# Designing a nanobody against a BrnT family toxin

A surface that mixes oily and polar groups poses a chemical problem. Covering its hydrophobic side chains is favourable, but covering their charged and polar neighbours strips away water that the binder must somehow replace. The target here, a BrnT family toxin from Pseudomonadota, presented such a surface, spread across helix, strand and loop.

Target sequence: MTFDEAITVFYDDHAILIADPDHSFYEERFLLLGRSERSNILVVVHCERDNNLRIISARKATKQETIQYGRQQ

Starting nanobody (VHH) sequence: QVQLQESGGGLVQAGGSLRLSCAASGTFSFFLAMGWYRQAPGKEREFVAAITYGGSTDYADSVKGRFTISRDNAKNTVYLQMNSLKPEDTAVYYCAVSRLRNLRGGEADYWGQGTQVTVSS

Backbone model:
């Protein structure tokens, strides 16, 4: 999974943004659940640093996360 | 397509306060940065303030200590509280948003139509 593919999830108009309550003492993280340009459903962990977007990691969505994405209103 | 709806401009005496609001609407509106630029007549548009979805703020030197930016991520709305206003703050204030980049470079993905702020002496 490349970060080039992960960044395309940020252009998915149906993506779901989820706050990550993981207790990082130096930064707040968010999860973006959405569809990449390659049609993969991904979870993209990201934060901001120096007022810029920073992708920390990306993974394929689980079955339950894929179902959650598919229920979009 | 994203639409920006600004409000809160107007006429105020020097030393007074105004609060600007800008709501972004559309299907989905993740924005790394939301903020404000301003343009006085005959001058170039200049950066005023920006805030990231994580809450990090950035201010132009001319407004530090007087203006406070905030955002409500659930409403995709950015606010600019302007205190201790001066005649040199008179300008059209433009809401600006960016999906992936900060706003310092004079570029934004979407711009509002602008709201007039006039500070009389």
């Amino acid at each position: 999974m490349t970060f080039d593919e992960a960044i395309t999830v940020f252009y998915d108009d149906h993506a779901i943004l989820i706050a990550d309550p993981d207790h990082s003492f130096y930064e707040e993280r968010f999860l973006l659940l959405g569809r990449s340009e390659r049609s993969n459903i991904l979870v993209v962990v990201h934060c901001e640093r120096d007022n810029n977007l920073r992708i920390i990691s990306a993974r394929k969505a689980t079955k339950q996360e894929t179902i959650q994405y598919g229920r979009q209103q | 397509q994203v639409q920006l709806q600004e409000s809160g401009g107007g006429l105020v005496q020097a030393g007074g306060s105004l609060r600007l609001s800008c709501a972004a609407s559309g299907t989905f509106s993740f924005f790394l940065a939301m903020g404000w630029y301003r343009q006085a007549p005959g001058k170039e548009r200049e950066f005023v303030a920006a805030i990231t979805y994580g809450g990090s703020t950035d201010y132009a030197d001319s407004v530090k200590g007087r203006f406070t930016i905030s955002r409500d991520n659930a409403k995709n709305t950015v606010y600019l509280q302007m205190n201790s206003l001066k005649p040199e703050d008179t300008a059209v204030y433009y809401c600006a948003v960016s999906r992936l980049r900060n706003l310092r470079g004079g570029e934004a993905d979407y711009w509002g139509q602008g709201t007039q702020v006039t500070v009389s002496s």

All structures and outcomes described here were computed, not measured. Residues are numbered sequentially along each chain, without an antibody numbering scheme. In each trial, a script made one or more swaps in the current lead, the best design up to that point.

## The binder's CDR1 and CDR3 loops

In trial 1, the Phe28Pro variant was predicted to bind the target worse than the starting design. Proline removed an aromatic ring from CDR1 and restricted its backbone, but neither design could be placed reliably on the target, so no contact explained the loss.

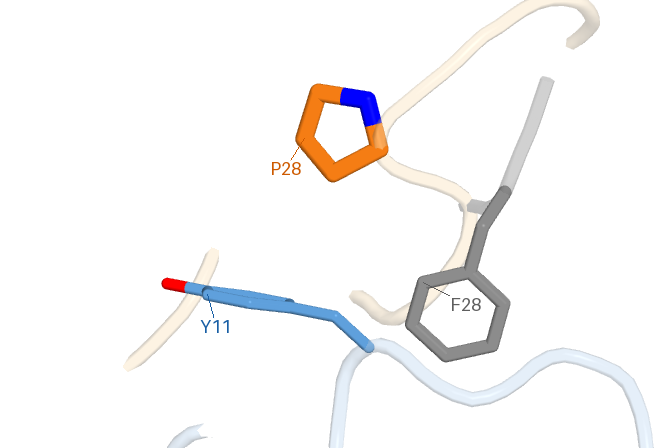
Phe28Pro near target Tyr11, with the old binder laid onto the new pose; close-ups show the old side chain in gray, the new one in orange and target residues in blue. Only one of the repeated predictions is pictured each time, with dashes for its possible hydrogen bonds; only those that persist from model to model count as bonds in the text.

Trial 2 set Asn102His against the starting design, and predicted binding was weaker. A small amide in CDR3 became a larger ring. The binding geometry was again uncertain, leaving the cause unknown.

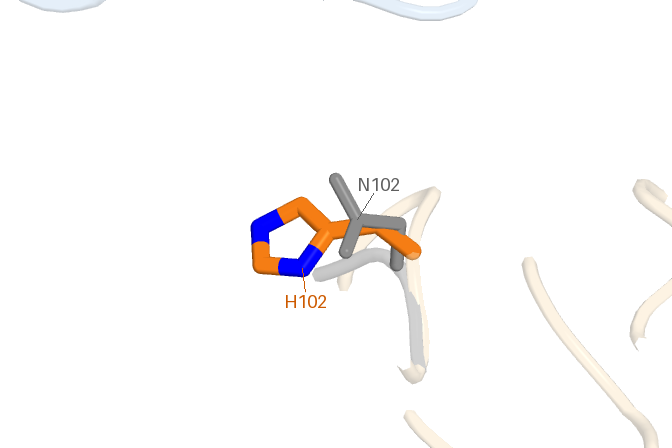
Asn102His, with the old binder laid onto the new pose and no target residue close enough to draw.

When Phe30Tyr was applied in trial 3, predicted binding went up sharply, and the variant became the current lead. The complex now had a well-defined arrangement, with CDR1 Tyr30 lying against the target's helical Phe10 and strand residues Leu17 and His46. The swap added only a hydroxyl, so a ring with a polar tip plausibly suited this hydrophobic patch bordered by histidine.

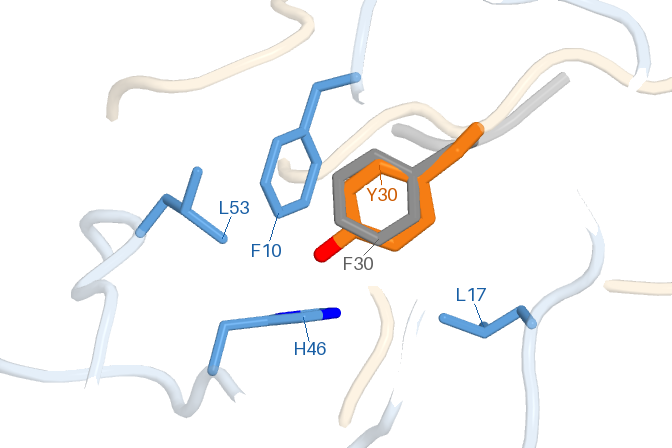
Phe30Tyr with target Phe10, Leu17, His46 and Leu53.

## Around target Glu48 and the helix

In trial 4, the variant carrying Tyr53His and Arg99Asn was predicted to bind far worse than the current lead. Before the swaps, CDR2 Tyr53 had rested on target Leu17 and Phe30, its backbone hydrogen-bonded to target Glu48. CDR3 Arg99 had bonded to the backbone of target Phe10, leaned on target Tyr11 and formed a salt bridge with target Asp13. Afterwards the binder had no dependable placement, and this trial could not apportion the blame.

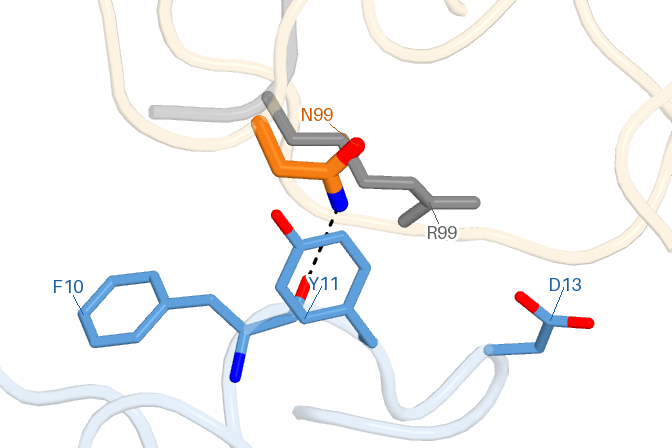
Arg99Asn with target Phe10, Tyr11 and Asp13.

Trial 5 compared Thr52Gly with the current lead, and computed binding was weaker. CDR2 Thr52 had hydrogen-bonded to target Glu48 and fitted against both it and target Asn51, whereas glycine only grazed them. Binder Ser56 gained hydrogen bonds and binder Leu32 reached target Asn51, but binder Tyr53, Arg99 and Leu100 lost hydrogen bonds. Removing the side chain appeared to unsettle the interface well beyond its own position.

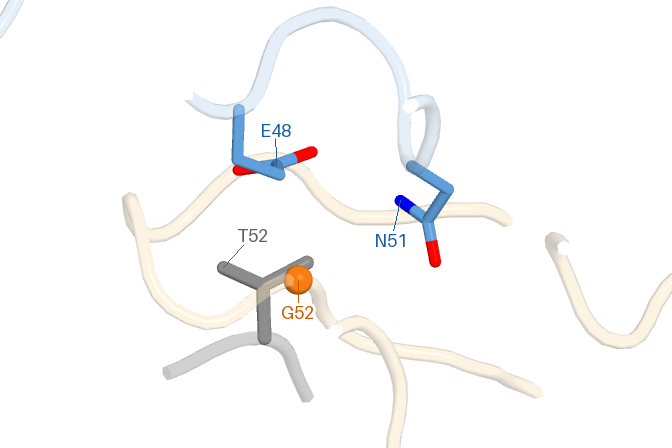
Thr52Gly with target Glu48 and Asn51.

## CDR1 against the target's strands

With Leu32Ile applied in trial 6, predicted binding went up, and the swap was carried forward. Isoleucine kept leucine's contacts with target Glu48 and Leu53 but gave up target Asn52, and binder Leu100 left target Ile7. Meanwhile, binder Tyr30 reached target Leu32 and formed a hydrogen bond to target His46. The benefit may therefore have been indirect, with a side chain branched nearer the backbone helping CDR1 seat its tyrosine.

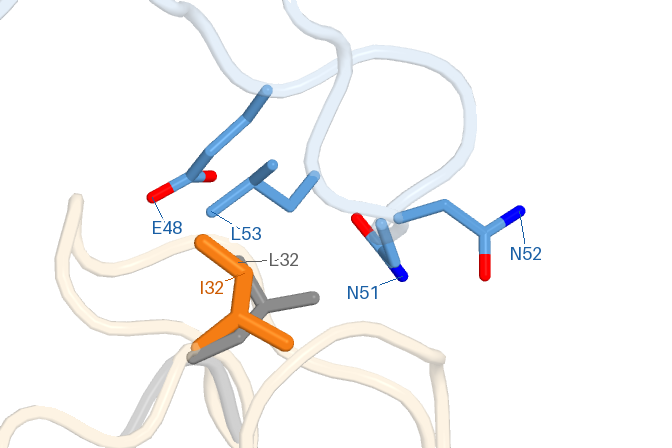
Leu32Ile with target Glu48, Asn51, Asn52 and Leu53.

In trial 7, the Tyr30Phe variant was predicted to bind far worse than the current lead. Phenylalanine still covered target Phe10, Leu17 and Leu32, but both the packing and the hydrogen bond with target His46 disappeared. A new bond from binder Ser29 to the backbone of target Asp12 did not compensate. This reversal isolated the hydroxyl and suggested that its value lay in engaging the histidine.

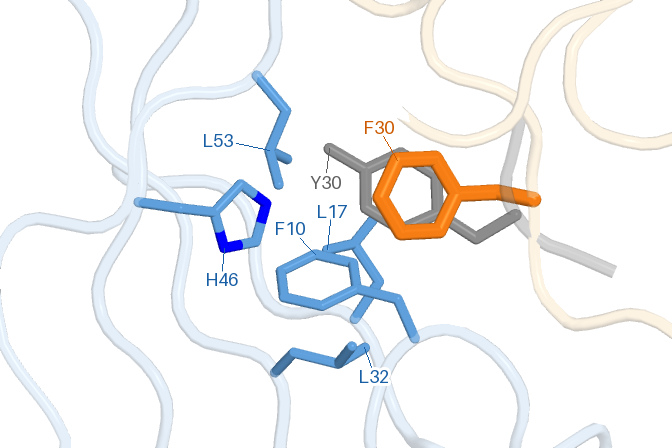
Tyr30Phe with target Phe10, Leu17, Leu32, His46 and Leu53.

## The arginines of CDR3

Trial 8 set Arg101Lys against the current lead, and predicted binding was about equivalent. Either side chain only brushed target Asn51 and Asn52, so exchanging one flexible cation for another probably disturbed little. The lead kept Arg101.

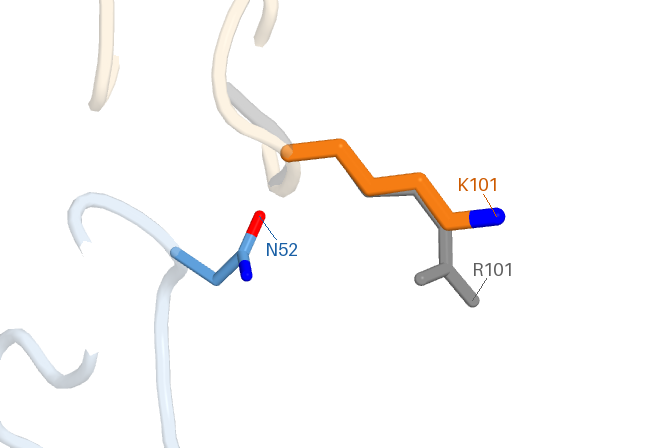
Arg101Lys with target Asn52.

When Arg99Leu and Arg101Thr were applied together in trial 9, predicted binding fell steeply. The binder could no longer be positioned with confidence. Binder Arg99 had engaged target Phe10, Tyr11 and Asp13, while binder Arg101 had been peripheral, making position 99 the likelier cause. Neither swap was isolated, however, and both removed positive charge near an acidic surface.

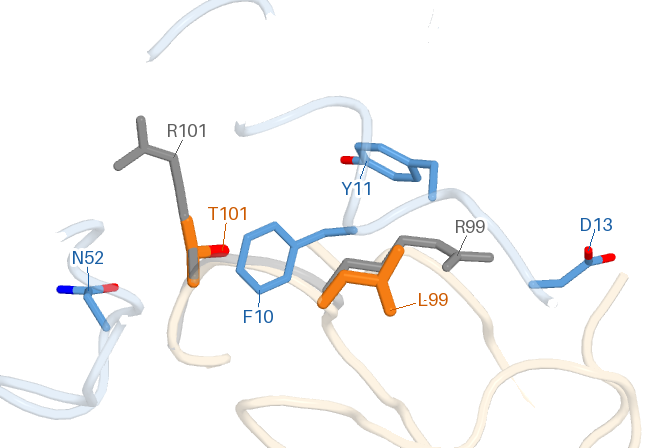
Arg99Leu and Arg101Thr with target Phe10, Tyr11, Asp13 and Asn52.

## CDR2 and the target's Glu48 to Asn51 segment

In trial 10, the Gly54Thr variant was predicted to bind better and became the current lead. Glycine had offered only a backbone hydrogen bond to target Glu48. Threonine preserved it, added a side-chain bond to the same glutamate, and nestled against target Phe30 and Glu48. Its hydroxyl and methyl groups seemed well matched to a carboxylate beside an aromatic ring.

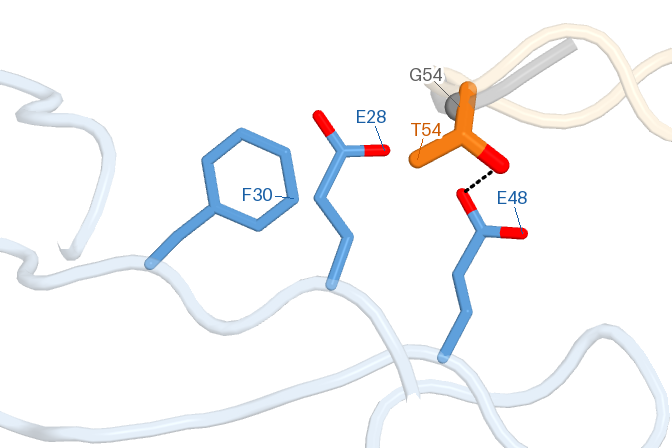
Gly54Thr with target Glu28, Phe30 and Glu48.

Trial 11 compared Ala33Ser plus Thr52Gly with the current lead, and computed binding was stronger, so both were kept. CDR1 Ala33 had made no lasting contact, but serine touched and hydrogen-bonded to target Asn51. Gly52 surrendered threonine's packing and its bond to target Glu48, while the backbones of binder Gly52 and Ile51 gained bonds to target Asn51. Binder Ile32 also settled against target Asn51 and Asn52. In exchange, binder Thr54 and Leu100 lost some packing, and binder Ser56 lost its side-chain bond to target Asn51.

Thr52Gly alone had been unfavourable in an earlier lead. Here it may have made room for the target's asparagine to meet the new serine. Ala33Ser was never tried alone and the lead had since changed, so neither swap could take sole credit.

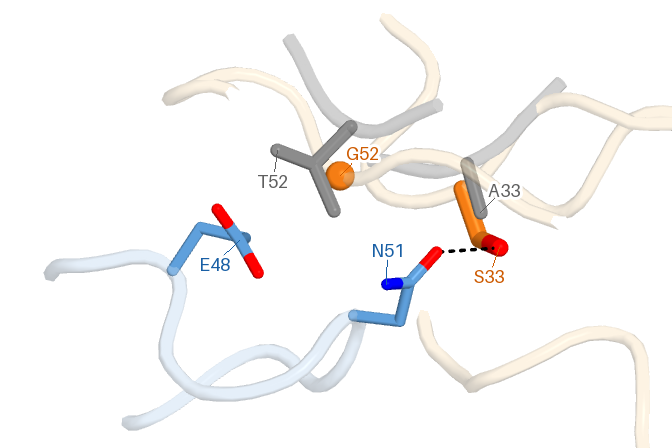
Thr52Gly and Ala33Ser with target Glu48 and Asn51.

With Ser56Gly applied in trial 12, predicted binding went down. Glycine retained the backbone bond to target Asn51 but lost serine's hydrogen bond to target Glu48 and its contact with target Asp50. Binder Ser33 and Ile51 also lost their hold on target Asn51, although binder Tyr53 and Thr54 gained contacts with target Glu48. Ser56, which stayed, probably supported the surrounding polar network.

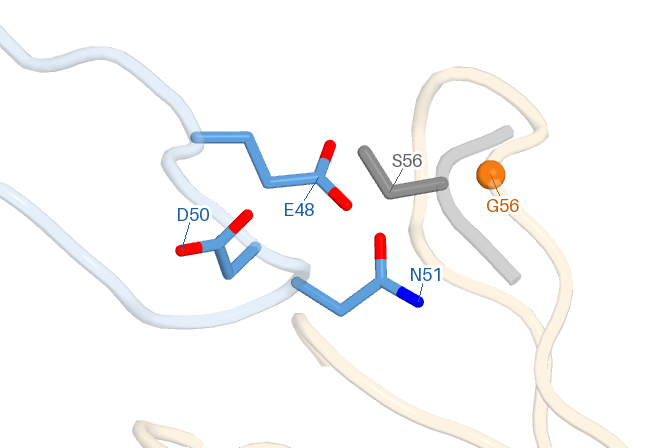
Ser56Gly with target Glu48, Asp50 and Asn51.

In trial 13, the Tyr53His variant was predicted to bind about as well as the current lead and was not adopted. Tyrosine had spanned target Leu17, Phe30 and Glu48. The smaller histidine still lay on target Phe30, and its backbone bonded to target Glu48. This tolerance pointed to Arg99Asn as the likelier problem in trial 4, although that trial used a different lead.

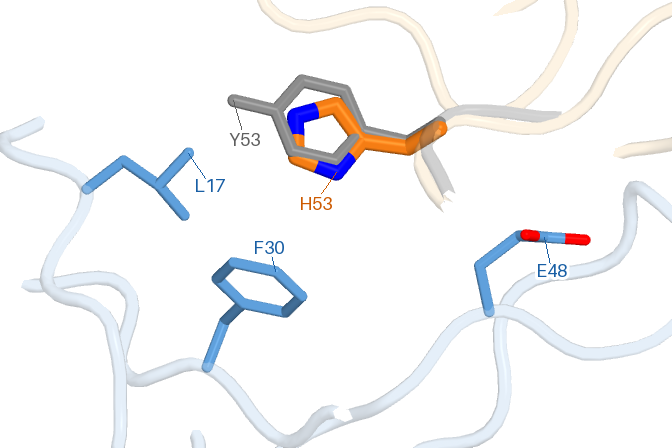
Tyr53His with target Leu17, Phe30 and Glu48.

## The target's helix and nearby loops

Trial 14 set Phe28Ala with Arg99His against the current lead, and predicted binding was roughly equivalent, so neither was kept. Binder Phe28 had covered target Asp13 and Ala15, whereas alanine scarcely reached the aspartate. Binder His99 lost the salt bridge to target Asp13, but retained the bond to the backbone of target Phe10 and lay against target Phe10 and Tyr11. Binder Ser29 picked up a bond to target Asp13, while binder Tyr53 and Ser56 shed some packing.

The salt bridge was thus dispensable in this combination. Reaching the helix with both packing and a hydrogen bond may have mattered more, a task for which asparagine was perhaps too short and leucine lacked a side-chain donor.

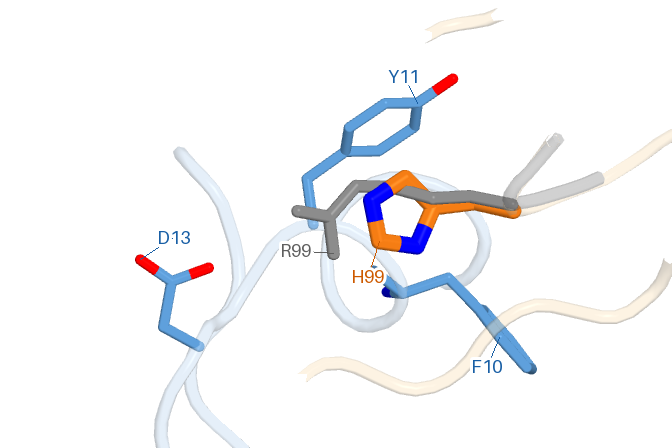
Arg99His with target Phe10, Tyr11 and Asp13.

When Thr57Arg was applied in trial 15, predicted binding stayed about flat, and the lead kept threonine. Both residues merely skimmed target Asn51 from CDR2. Binder Tyr53 gained a backbone bond to target Glu48, and binder Phe28 left target Ala15. The added charge found no acidic partner, which may be why it brought no benefit.

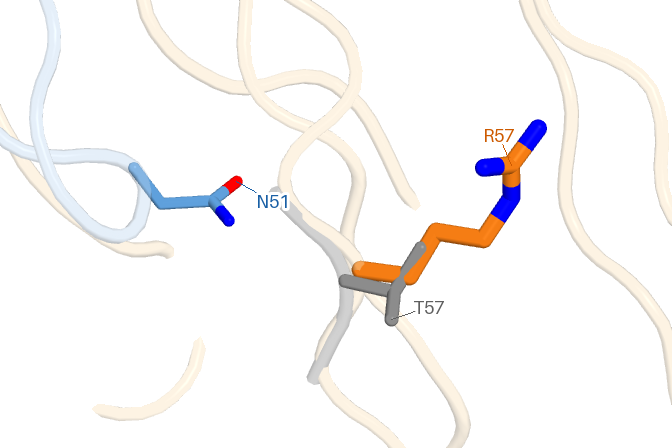
Thr57Arg with target Asn51.

In trial 16, the Leu100Tyr variant was predicted to bind worse than the current lead. CDR3 Leu100 had fitted against target Ile7, Phe10 and Tyr11 while pairing backbone to backbone with target Leu53. Tyrosine kept most of this, but traded packing against target Phe10 for packing against target Leu53. A long, flat ring apparently suited this helix face less well than a compact aliphatic branch.

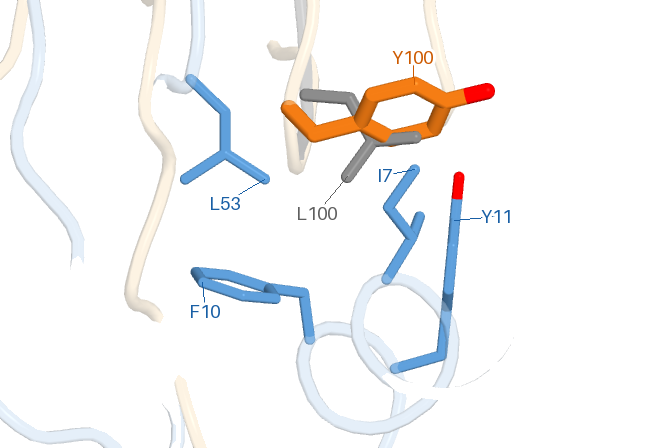
Leu100Tyr with target Ile7, Phe10, Tyr11 and Leu53.

## The patch around target Leu17 and His46

Trial 17 compared Tyr30Leu with the current lead, and computed binding was weaker. Leucine held on to target Leu17 but lost target Phe10, Leu32 and His46, including the hydrogen bond. Neighbouring contacts shifted too, with binder Ser29 replacing binder Phe28 on target Ala15, and CDR2 trading some contact with target Phe30 for target Glu48. Leucine was hydrophobic, but probably too short to span the patch.

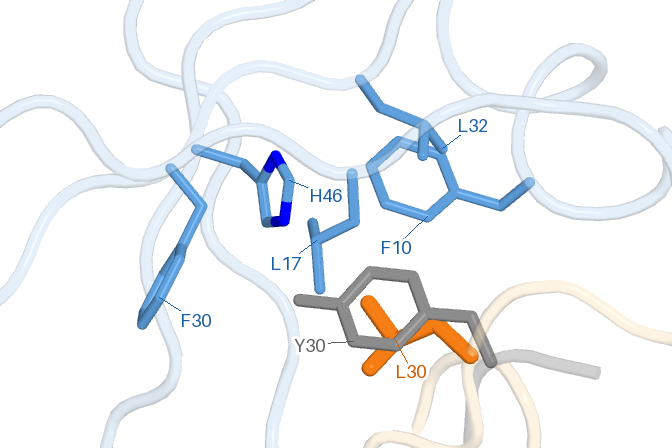
Tyr30Leu with target Phe10, Leu17, Phe30, Leu32 and His46.

With Tyr30Asn applied in trial 18, predicted binding dropped far below that of the current lead. Asparagine made only glancing contact with target Leu17 and Leu32 and none with target Phe10 or His46, and binder Ser56 left target Asp50. A polar group seemed of little use here without a ring to cover the patch and carry it to the histidine.

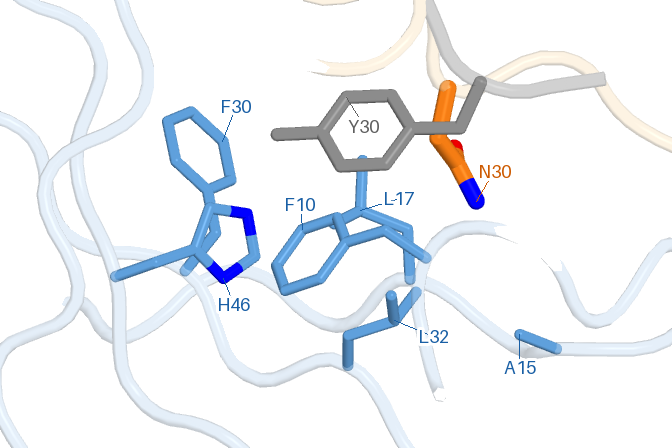
Tyr30Asn with target Phe10, Ala15, Leu17, Phe30, Leu32 and His46.

## The whole interface

The best design overall emerged from trial 11 and carried Phe30Tyr, Leu32Ile, Ala33Ser, Thr52Gly and Gly54Thr. It was predicted to bind far better than the start, with a confidently modelled interface.

Final nanobody sequence: QVQLQESGGGLVQAGGSLRLSCAASGTFSYFISMGWYRQAPGKEREFVAAIGYTGSTDYADSVKGRFTISRDNAKNTVYLQMNSLKPEDTAVYYCAVSRLRNLRGGEADYWGQGTQVTVSS

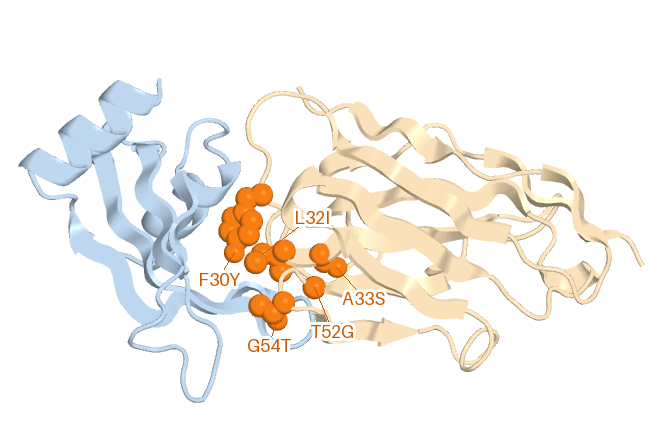
The whole final complex, with the target in pale blue, the binder in pale orange and the side chains that differ from the start as orange spheres.

Above all, the predictions favoured tyrosine at binder position 30, covering target Phe10, Leu17 and Leu32 and bonding to target His46, with isoleucine nearby at binder position 32. Along the target's helix, they favoured leucine over tyrosine at binder position 100. Binder position 99 appeared to need a side chain that could both pack and hydrogen-bond, either arginine or, alongside Phe28Ala, histidine.

Around target Glu48 and Asn51, they favoured small hydroxyl-bearing side chains, namely binder Thr54, Ser56 and Ser33, the last in combination with Gly52. Either tyrosine or histidine at binder position 53 could cover target Phe30. Binder Asn102 hydrogen-bonded along the target's Asp50 to Asn52 loop, while the peripheral binder positions 57 and 101 tolerated the single swaps tried.

The changes to avoid, by these predictions, were removing the ring or hydroxyl of binder Tyr30, stripping the side chain from Ser56, introducing Gly52 alone, and enlarging Leu100 to tyrosine. Asparagine and leucine at binder position 99 were suspect, though tested only in pairs, and binder Pro28 and His102 were disfavoured in the starting design for reasons the structures did not reveal.